Q: How does an antibody grip a surface where oily side chains lie among charged and polar ones? That is the problem at this largely helical site on an HTH arsR-type domain-containing protein from Pseudomonadota.

The target sequence is: MHEDQAVSALSALAHAQRLRVFRALVVAGLGGLTPSVVADQLGIARNALSFHLKELARAGLVSVEQQGRNLIYRADFSRMNGLLGYLTEHCCQGTPCEVSDPGACAKR

The starting antibody Fv is: VH: QVQLVQSGAEVKKPGSSVKVSCKASGYTFTDYAISWVRQAPGQGLEYLGIIFTYLNVTNYNEKFKGRVTITADKSTSTAYMELSSLRSEDTAVYYCARGELSLFFLFFGMDVWGQGTMVTVSS VL: DVVMTQSPLSLPVTLGQPASISCRSSQSLVFNKGLTFLYWFQQRPGQSPRRLIYKVSNRDSGVPDRFSGSGSGTDFTLKISRVEAEDVGVYYCMQDLENRVTFGQGTKLEIK

Folding the sequences together gives this model.
């Protein structure tokens, strides 16, 4: 992942309501969610949600699939992995860190 | 002390519904997810679904085709699992388990379990 | 769904001897270089499951050091260096990658 891609992803997540939208899609996993389900779960107006989904999609953090009349949004776990890899690439003196294990750097 | 305490055993008729409660204590309820898992007599573990208690966002095992509903009440630190249209094969012990969150909210892990609730479905 | 396959399903062991349980996933459980979403649980007779190992090889607090986890990608192993009477029960592997949780079938450990 290049710096420009990382900045784009971080900028898209730097909004409280948009972060909540993204996290809802992360929890939904591979099944994804429709905009109506996301709006209902979060209590968010459909026009505001549409804007947030577009911003997340532009940053590559979500994908969209059309199934008939429905749009299914999914979190892009590959993009998430790329962002985490970028942020931690050199934090342990040039070796990758385990972000879910704070002691990992000490072992290296 | 982190603890999950579930409601008592239930006996149900086929076609009815059951709602099991899971009361959390010893931690900040909204910082963790609650998962539900069942175990039929003599069988293995089967995942039902999860609720992210902060946002009330759920993810369900598709096997249950909308028969399962998971909810949470932040004011009482209690999660609920409701299973409708009960069948004899739904006879099982139902567990709630706490989901640990990473700094980046990527996994849940089931680090603390409730004591289980026996649900018997008999005609 | 990710299929988790355990081997053996029944494991009779002599007290004091080592035990080894295999778990194989139908697809990689690696999220990134440091994160692999594989867990081991112990269920003693009549009890709730208890987490032993998280993220392949990390022991939970209070888990004896005779328990160890290893593996990568799709092949994982739980080892008990010297089986004790209290180790009797059923052992499950689990994965929760992308919140699509699945368990292995379980391995029943018994003392011969």
């Amino acid at each position: 992942m290049h710096e420009d891609q990382a900045v784009s992803a971080l900028s898209a997540l730097a909004h409280a309501q948009r972060l909540r939208v993204f996290r809802a899609l992360v929890v939904a996993g591979l099944g994804g969610l429709t905009p109506s389900v996301v709006a209902d779960q979060l209590g968010i107006a459909r026009n505001a949600l549409s804007f947030h989904l577009k911003e997340l999609a532009r940053a590559g953090l979500v994908s969209v699939e059309q199934q008939g009349r429905n749009l299914i949004y999914r979190a892009d776990f590959s993009r998430m992995n790329g962002l985490l890899g970028y942020l931690t690439e050199h934090c342990c003196q040039g070796t990758p860190c385990e972000v879910s294990d704070p002691g990992a750097c000490a072992k290296r | 002390q982190v603890q999950l305490v579930q409601s008592g055993a239930e006996v149900k008729k086929p076609g009815s519904s059951v709602k099991v409660s899971c009361k959390a204590s010893g931690y900040t309820f909204t910082d963790y997810a609650i998962s539900w898992v069942r175990q039929a007599p003599g069988q293995g573990l089967e995942y039902l679904g999860i609720i992210f208690t902060y946002l009330n966002v759920t993810n369900y095992n598709e096997k249950f085709k909308g028969r399962v509903t998971i909810t949470a009440d932040k004011s009482t630190s209690t999660a609920y699992m409701e299973l409708s249209s009960l069948r004899s094969e739904d006879t099982a012990v139902y567990y709630c388990a706490r989901g640990e969150l990473s700094l980046f909210f990527l996994f849940f892990g089931m680090d603390v379990w409730g004591q289980g609730t026996m649900v018997t479905v008999s005609s | 769904d990710v299929v988790m396959t355990q081997s053996p399903l029944s494991l009779p062991v002599t007290l004091g001897q080592p035990a080894s349980i295999s778990c194989r996933s139908s697809q990689s459980l690696v999220f990134n270089k440091g994160l692999t979403f594989l867990y081991w649980f112990q269920q003693r007779p009549g009890q709730s499951p208890r987490r032993l190992i998280y993220k392949v090889s990390n022991r939970d607090s209070g888990v004896p050091d005779r328990f160890s986890g290893s593996g990568s990608g799709t092949d994982f192993t739980l080892k008990i260096s010297r089986v004790e009477a209290e180790d009797v029960g059923v052992y499950y592997c689990m994965q929760d990658l992308e919140n699509r949780v699945t368990f292995g079938q379980g391995t029943k450990l018994e003392i011969k």

A: Covering nonpolar surface generally helps, while burying a polar group without a partner has a cost. All structures and binding effects here are inferred by computation, not observed. Residues are numbered sequentially along each chain, rather than by an antibody scheme.

Q: How does light p.Asn58Thr, in CDR-L2, affect affinity?

A: Predicted affinity decreases, so the starting design stays. An amide gives way to a branched alcohol, but neither design has a reliable binding pose, so contacts cannot explain the drop.

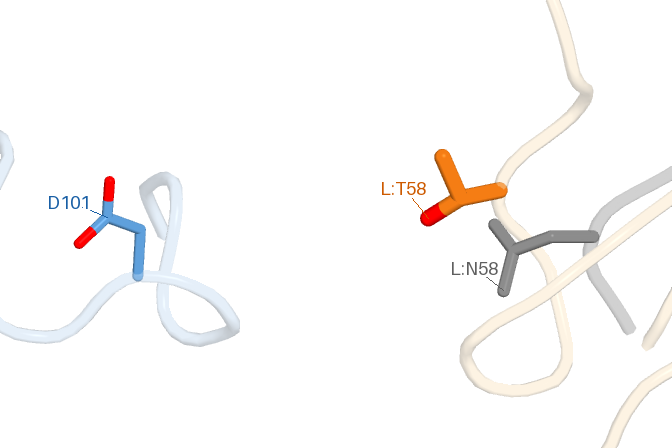
Light p.Asn58Thr is shown with target Asp101, with the old side chain gray, the new one orange and the target blue. Here and below, any dashes link polar atoms that lie close in one sampled model; the discussion ignores those that don't recur across predictions.

Q: Is heavy p.Phe105His + p.Leu106Ile better, worse or the same?

A: Worse, by prediction, and it is set aside. These CDR-H3 substitutions make a ring more polar and move an aliphatic branch. No dependable pose emerges, and their effects cannot be separated.

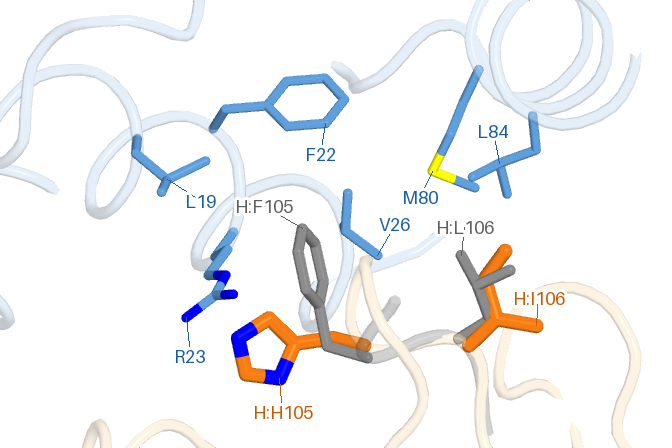
Heavy p.Phe105His + p.Leu106Ile is shown with target Leu19, Phe22, Arg23, Val26, Met80 and Leu84.

Q: Up, down or flat: binding after heavy p.Phe52Ala?

A: Predicted binding goes up, making this the best design so far. The antibody now has a credible pose, with this CDR-H2 alanine against target Val27. A methyl group plausibly fits where a phenyl ring obstructs close approach.

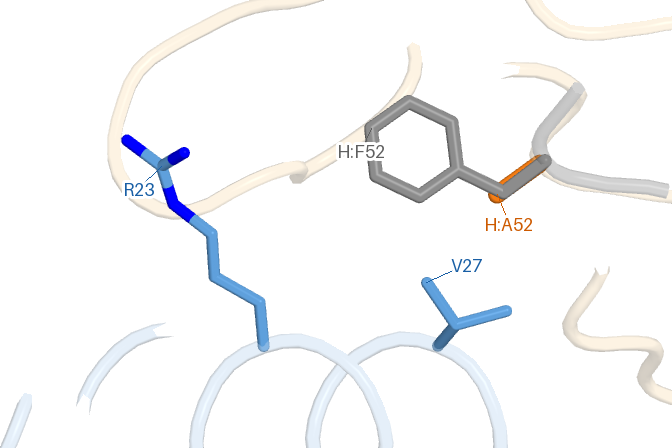
Heavy p.Phe52Ala is shown with target Arg23 and Val27.

Q: Building on that, does heavy p.Leu103Arg improve or worsen binding?

A: It worsens modelled binding, so leucine stays. This CDR-H3 residue goes from grazing target Leu84 to resting on Pro102. Light Asn32 gains packing with target Asn81, and light Asn99 a hydrogen bond to the target's Val27 backbone. Those gains do not explain the loss; partly burying a charge may.

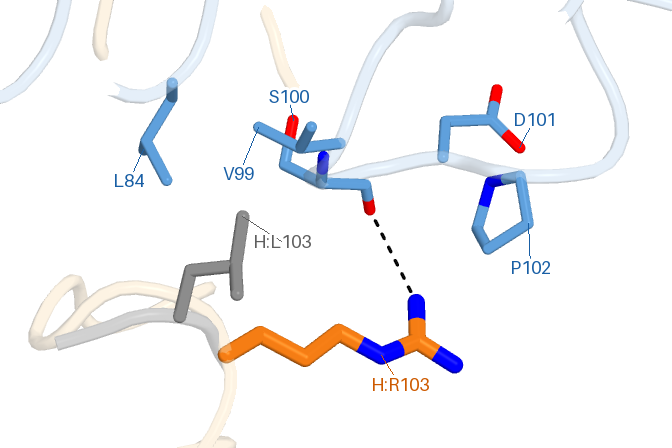
Heavy p.Leu103Arg is shown with target Leu84 and Val99 through Pro102.

Q: What does light p.Asn99Leu do to affinity?

A: Nothing discernible in the prediction, so asparagine remains. This CDR-L3 position trades a hydrogen bond to the target's Val26 backbone for nonpolar contact with Val27. Heavy Asn59 and Phe104 lose their packing on target Ala28 and Leu84, respectively. The gain and losses may cancel.

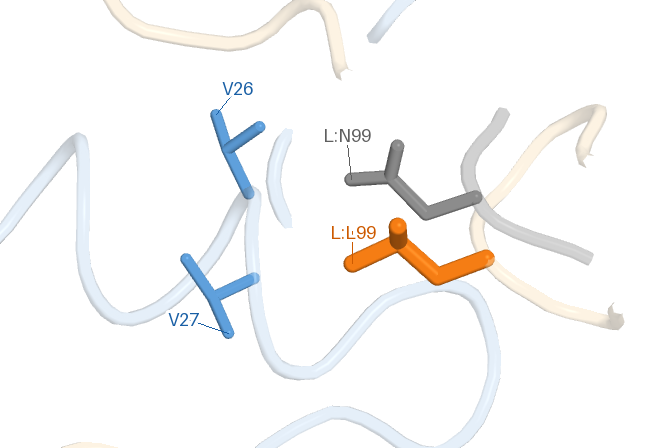
Light p.Asn99Leu is shown with target Val26 and Val27.

Q: How does heavy p.Leu106Trp compare with the best design so far?

A: It is predicted to bind about the same and is not kept. Leucine touches target Phe77 and Met80, whereas tryptophan touches Val26 and Phe77. Light Asn99 adds a hydrogen bond to the target's Val27 backbone. The larger ring seems merely to redistribute hydrophobic contact.

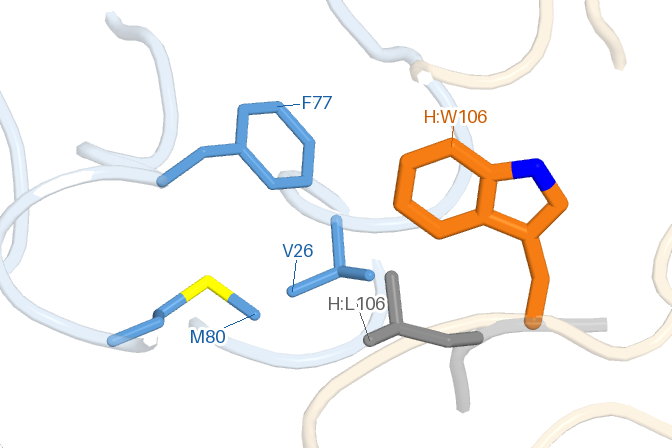
Heavy p.Leu106Trp is shown with target Val26, Phe77 and Met80.

Q: Does binding go up, down or stay flat with heavy p.Val57Asn?

A: Down, in the model, so CDR-H2 keeps its valine, which lies against target Ala24, Val27 and Gln41. Asparagine retains the first two and hydrogen-bonds to Gln41. CDR-H3 gains contacts, but heavy Leu55 and Asn59 stop packing against target Arg23 and Ala28. The new bond may not repay the cost of stripping water from an amide.

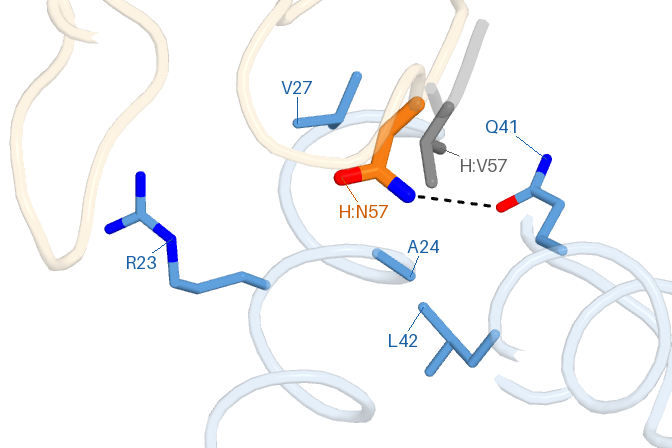
Heavy p.Val57Asn is shown with target Ala24, Val27 and Gln41.

Q: Does heavy p.Tyr54Trp help or hurt?

A: Neither; the prediction looks neutral, and tyrosine stays. This CDR-H2 ring only brushes target Arg20, and tryptophan finds no lasting partner, so little seems at stake. Light Phe31 and Leu35 gain contact with target Phe77 and Glu98, without evident benefit.

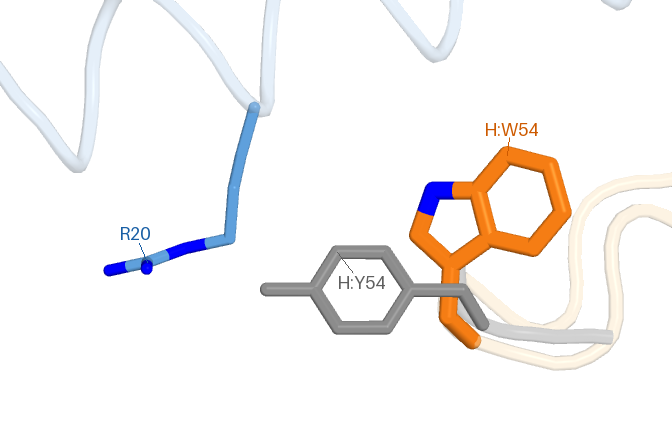
Heavy p.Tyr54Trp is shown with target Arg20.

Q: What is the effect of heavy p.Leu106Gly on affinity?

A: Computed affinity hardly changes, and leucine is retained. Glycine gives up contact with target Phe77 and Met80. Meanwhile, heavy Leu103 reaches target Arg23, and light Asn99 shifts its hydrogen bond from the target's Val26 backbone to Val27. Such adjustments may let this position tolerate both glycine and tryptophan.

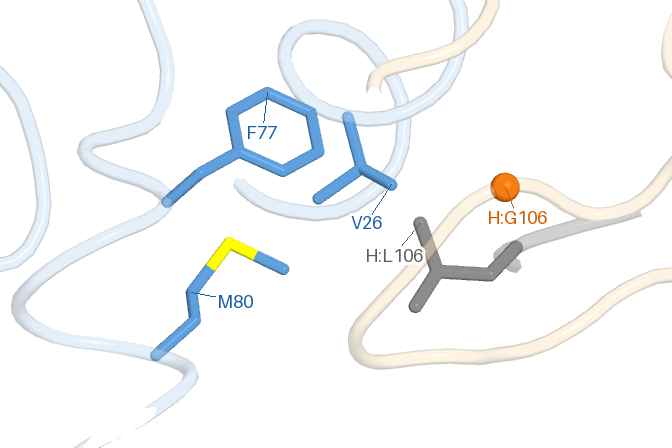
Heavy p.Leu106Gly is shown with target Val26, Phe77 and Met80.

Q: Is the light p.Arg100Phe candidate better, worse or the same?

A: About the same in predicted binding, so arginine remains in CDR-L3. It leans on target Leu30, while phenylalanine makes no stable contact, and light Asn32 loses its hydrogen bond to target Asn81. The contacts do not explain why this costs so little.

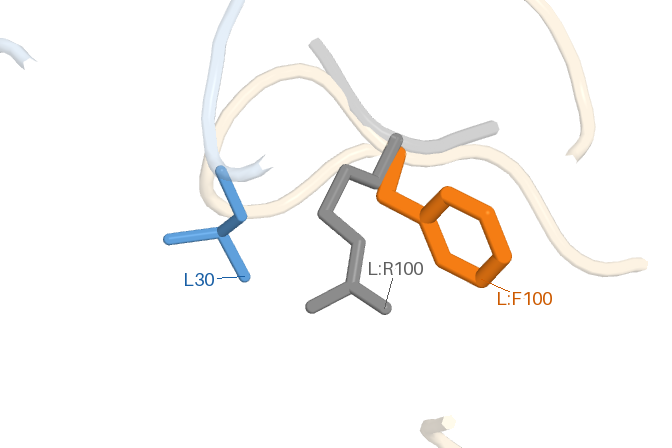
Light p.Arg100Phe is shown with target Leu30.

Q: Up, down or flat after heavy p.Phe105Glu?

A: Predicted binding falls steeply, and the candidate is dropped. Phenylalanine rests against target Arg23, but with glutamate the pose becomes uncertain. A nearby arginine does not guarantee a salt bridge. Charge burial or repulsion from target Glu98 and Asp101 is possible, though speculative.

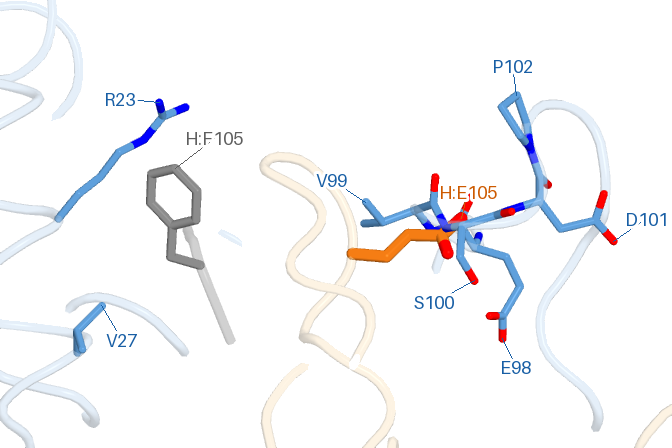
Heavy p.Phe105Glu is overlaid on the earlier design's pose, with target Arg23, Val27 and Glu98 through Pro102.

Q: Does heavy p.Leu55Tyr + p.Val57Thr improve or worsen binding?

A: It is expected to worsen it, so neither is kept. In CDR-H2, tyrosine extends leucine's contact with target Arg23 to Arg20 and Leu42, and hydrogen-bonds to Arg23. Threonine keeps target Ala24 and Val27 but loses Gln41. A penalty for polarity at heavy position 57 would match the asparagine result, although either substitution could be responsible.

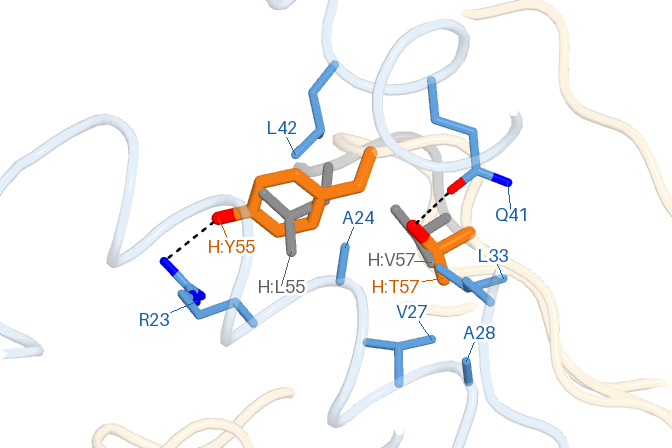
Heavy p.Leu55Tyr + p.Val57Thr is shown with target Arg23, Ala24, Val27, Gln41 and Leu42.

Q: How does affinity respond to heavy p.Phe105Gly?

A: Predicted affinity increases, and glycine is carried forward. The ring's contact with target Arg23 disappears, and glycine only skims Val26 and Val27. However, heavy Phe104 now meets target Phe22, and heavy Phe108 meets target Ser100. Less bulk or more backbone freedom probably lets these neighbours settle.

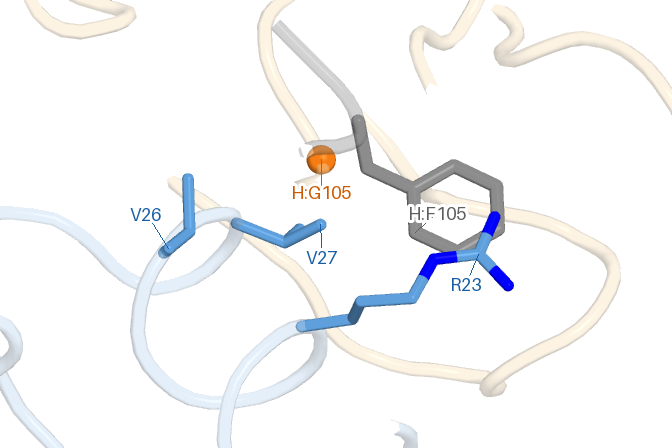
Heavy p.Phe105Gly is shown with target Arg23, Val26 and Val27.

Q: Is heavy p.Tyr54Asp + light p.Leu35Val better than that, worse or the same?

A: Better, by prediction, and both are kept. Where tyrosine grazes target Arg20 and Arg23, aspartate forms a salt bridge with Arg23. In CDR-L1, the shorter valine loses leucine's contact with target Val99, and heavy Phe104 leaves target Met80. Charge pairing is a plausible explanation, but neither substitution appears alone.

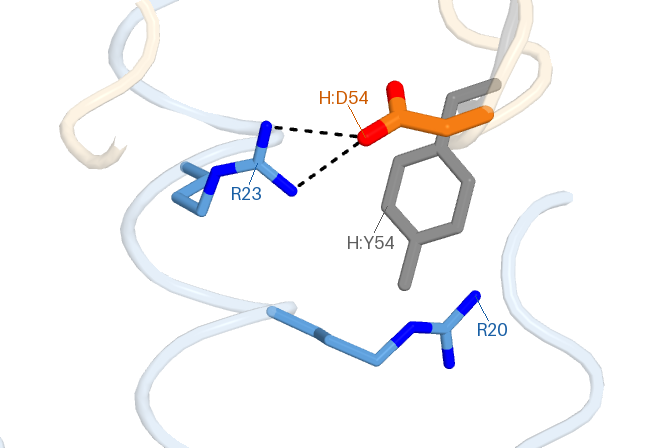
Heavy p.Tyr54Asp is shown with target Arg20 and Arg23.

Q: Does light p.Glu98Tyr send binding up, down or nowhere?

A: Up, in the model, and it joins the best design so far. This CDR-L3 glutamate touches target Phe77; tyrosine spans both Phe77 and Leu30, nonpolar partners that likely suit a ring better than a carboxylate. Heavy Leu103 takes over target Leu84 from heavy Phe104 and loses a backbone hydrogen bond to target Arg23. Heavy Phe104 regains target Met80, and light Asn99 moves its bond from the target's Val26 backbone to Val27.

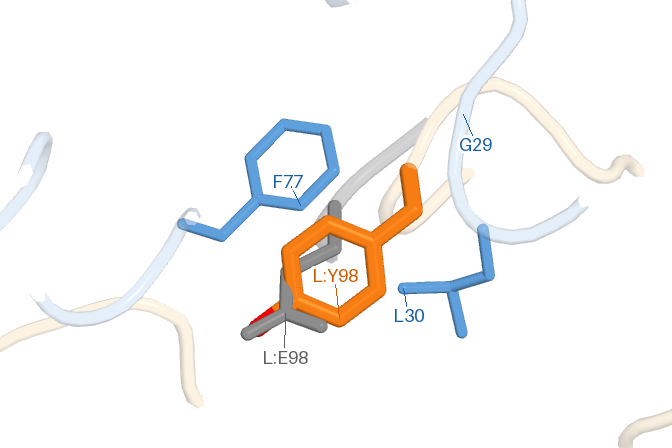
Light p.Glu98Tyr is shown with target Gly29, Leu30 and Phe77.

Q: Does light p.Asn99Arg strengthen or weaken binding?

A: It weakens predicted binding, so asparagine stays. Arginine lies against target Val27 and Gly29 but forfeits the backbone hydrogen bond. Despite new packing elsewhere, heavy Asn59 and Leu106 lose theirs on target Ala28 and Val26. Leucine gives up a backbone bond here without penalty in an earlier design, so arginine's length or charge may be the trouble.

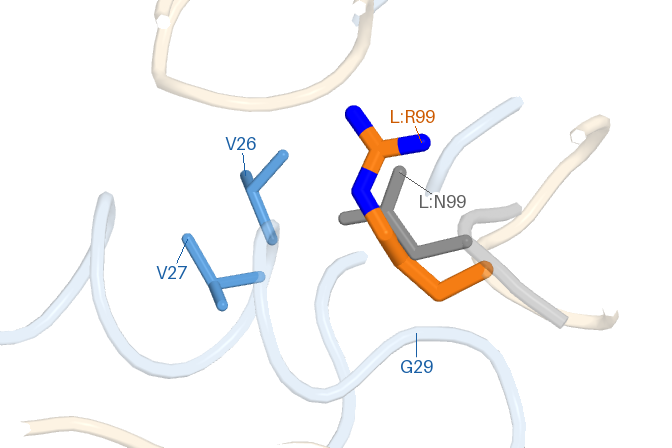
Light p.Asn99Arg is shown with target Val26, Val27 and Gly29.

Q: What happens to affinity with heavy p.Gly105Leu + light p.Tyr98Glu?

A: Computed affinity decreases sharply, and neither is kept. Leucine adds bulk without a steady partner, while glutamate holds target Phe77 but loses Leu30. Heavy Phe104 leaves target Leu19 and replaces heavy Leu103 on target Leu84. Both substitutions remove residues favored individually, so both may contribute.

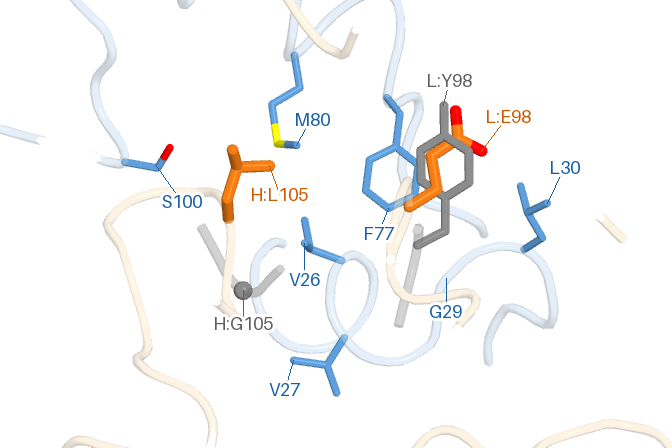
Heavy p.Gly105Leu + light p.Tyr98Glu is shown with target Val26, Val27, Leu30 and Phe77.

Q: Which design is best overall?

A: The one carrying heavy p.Phe52Ala + p.Tyr54Asp + p.Phe105Gly and light p.Leu35Val + p.Glu98Tyr. It is predicted to bind far better than the start, with a confidently modelled interface.

Its sequence is: VH: QVQLVQSGAEVKKPGSSVKVSCKASGYTFTDYAISWVRQAPGQGLEYLGIIATDLNVTNYNEKFKGRVTITADKSTSTAYMELSSLRSEDTAVYYCARGELSLFGLFFGMDVWGQGTMVTVSS VL: DVVMTQSPLSLPVTLGQPASISCRSSQSLVFNKGVTFLYWFQQRPGQSPRRLIYKVSNRDSGVPDRFSGSGSGTDFTLKISRVEAEDVGVYYCMQDLYNRVTFGQGTKLEIK

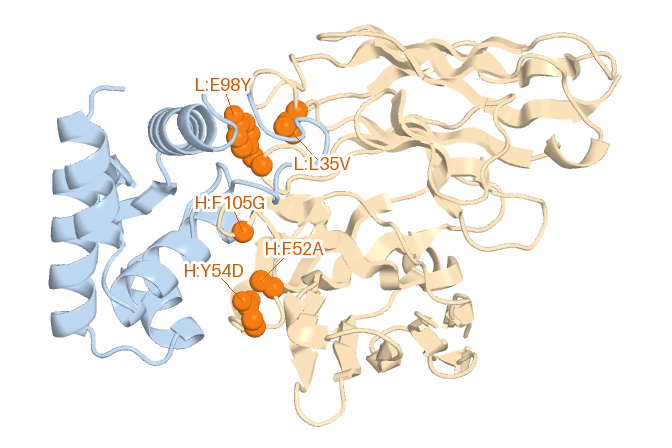
The whole complex shows the target in pale blue, the binder in pale orange and side chains that differ from the start as orange spheres.

Q: What does this target want from a binder?

A: The predictions favor broad hydrophobic contact supported by well-placed polar groups. Aromatic heavy Phe104 covers target Leu13, Leu19, Phe22, Val26 and Met80, while light Phe31 covers target Phe77, Met80, Asn81 and Leu84, though neither ring is varied. Light Tyr98 adds a ring against target Leu30 and Phe77, and nonpolar heavy Val57 suits target Ala24 and Val27.

Among polar groups, acidic heavy Asp54 pairs with target Arg23, the amides of heavy Asn59 and light Asn99 bond to the target backbone around Val27, and light Asn32 bonds to target Asn81.

The predictions also favor making room, with alanine at heavy 52 and glycine at heavy 105, whereas heavy 106 tolerates very different sizes. They disfavor bulk at heavy 52, bulk or negative charge at heavy 105, polarity at heavy 57, glutamate at light 98, and arginine at heavy 103 or light 99.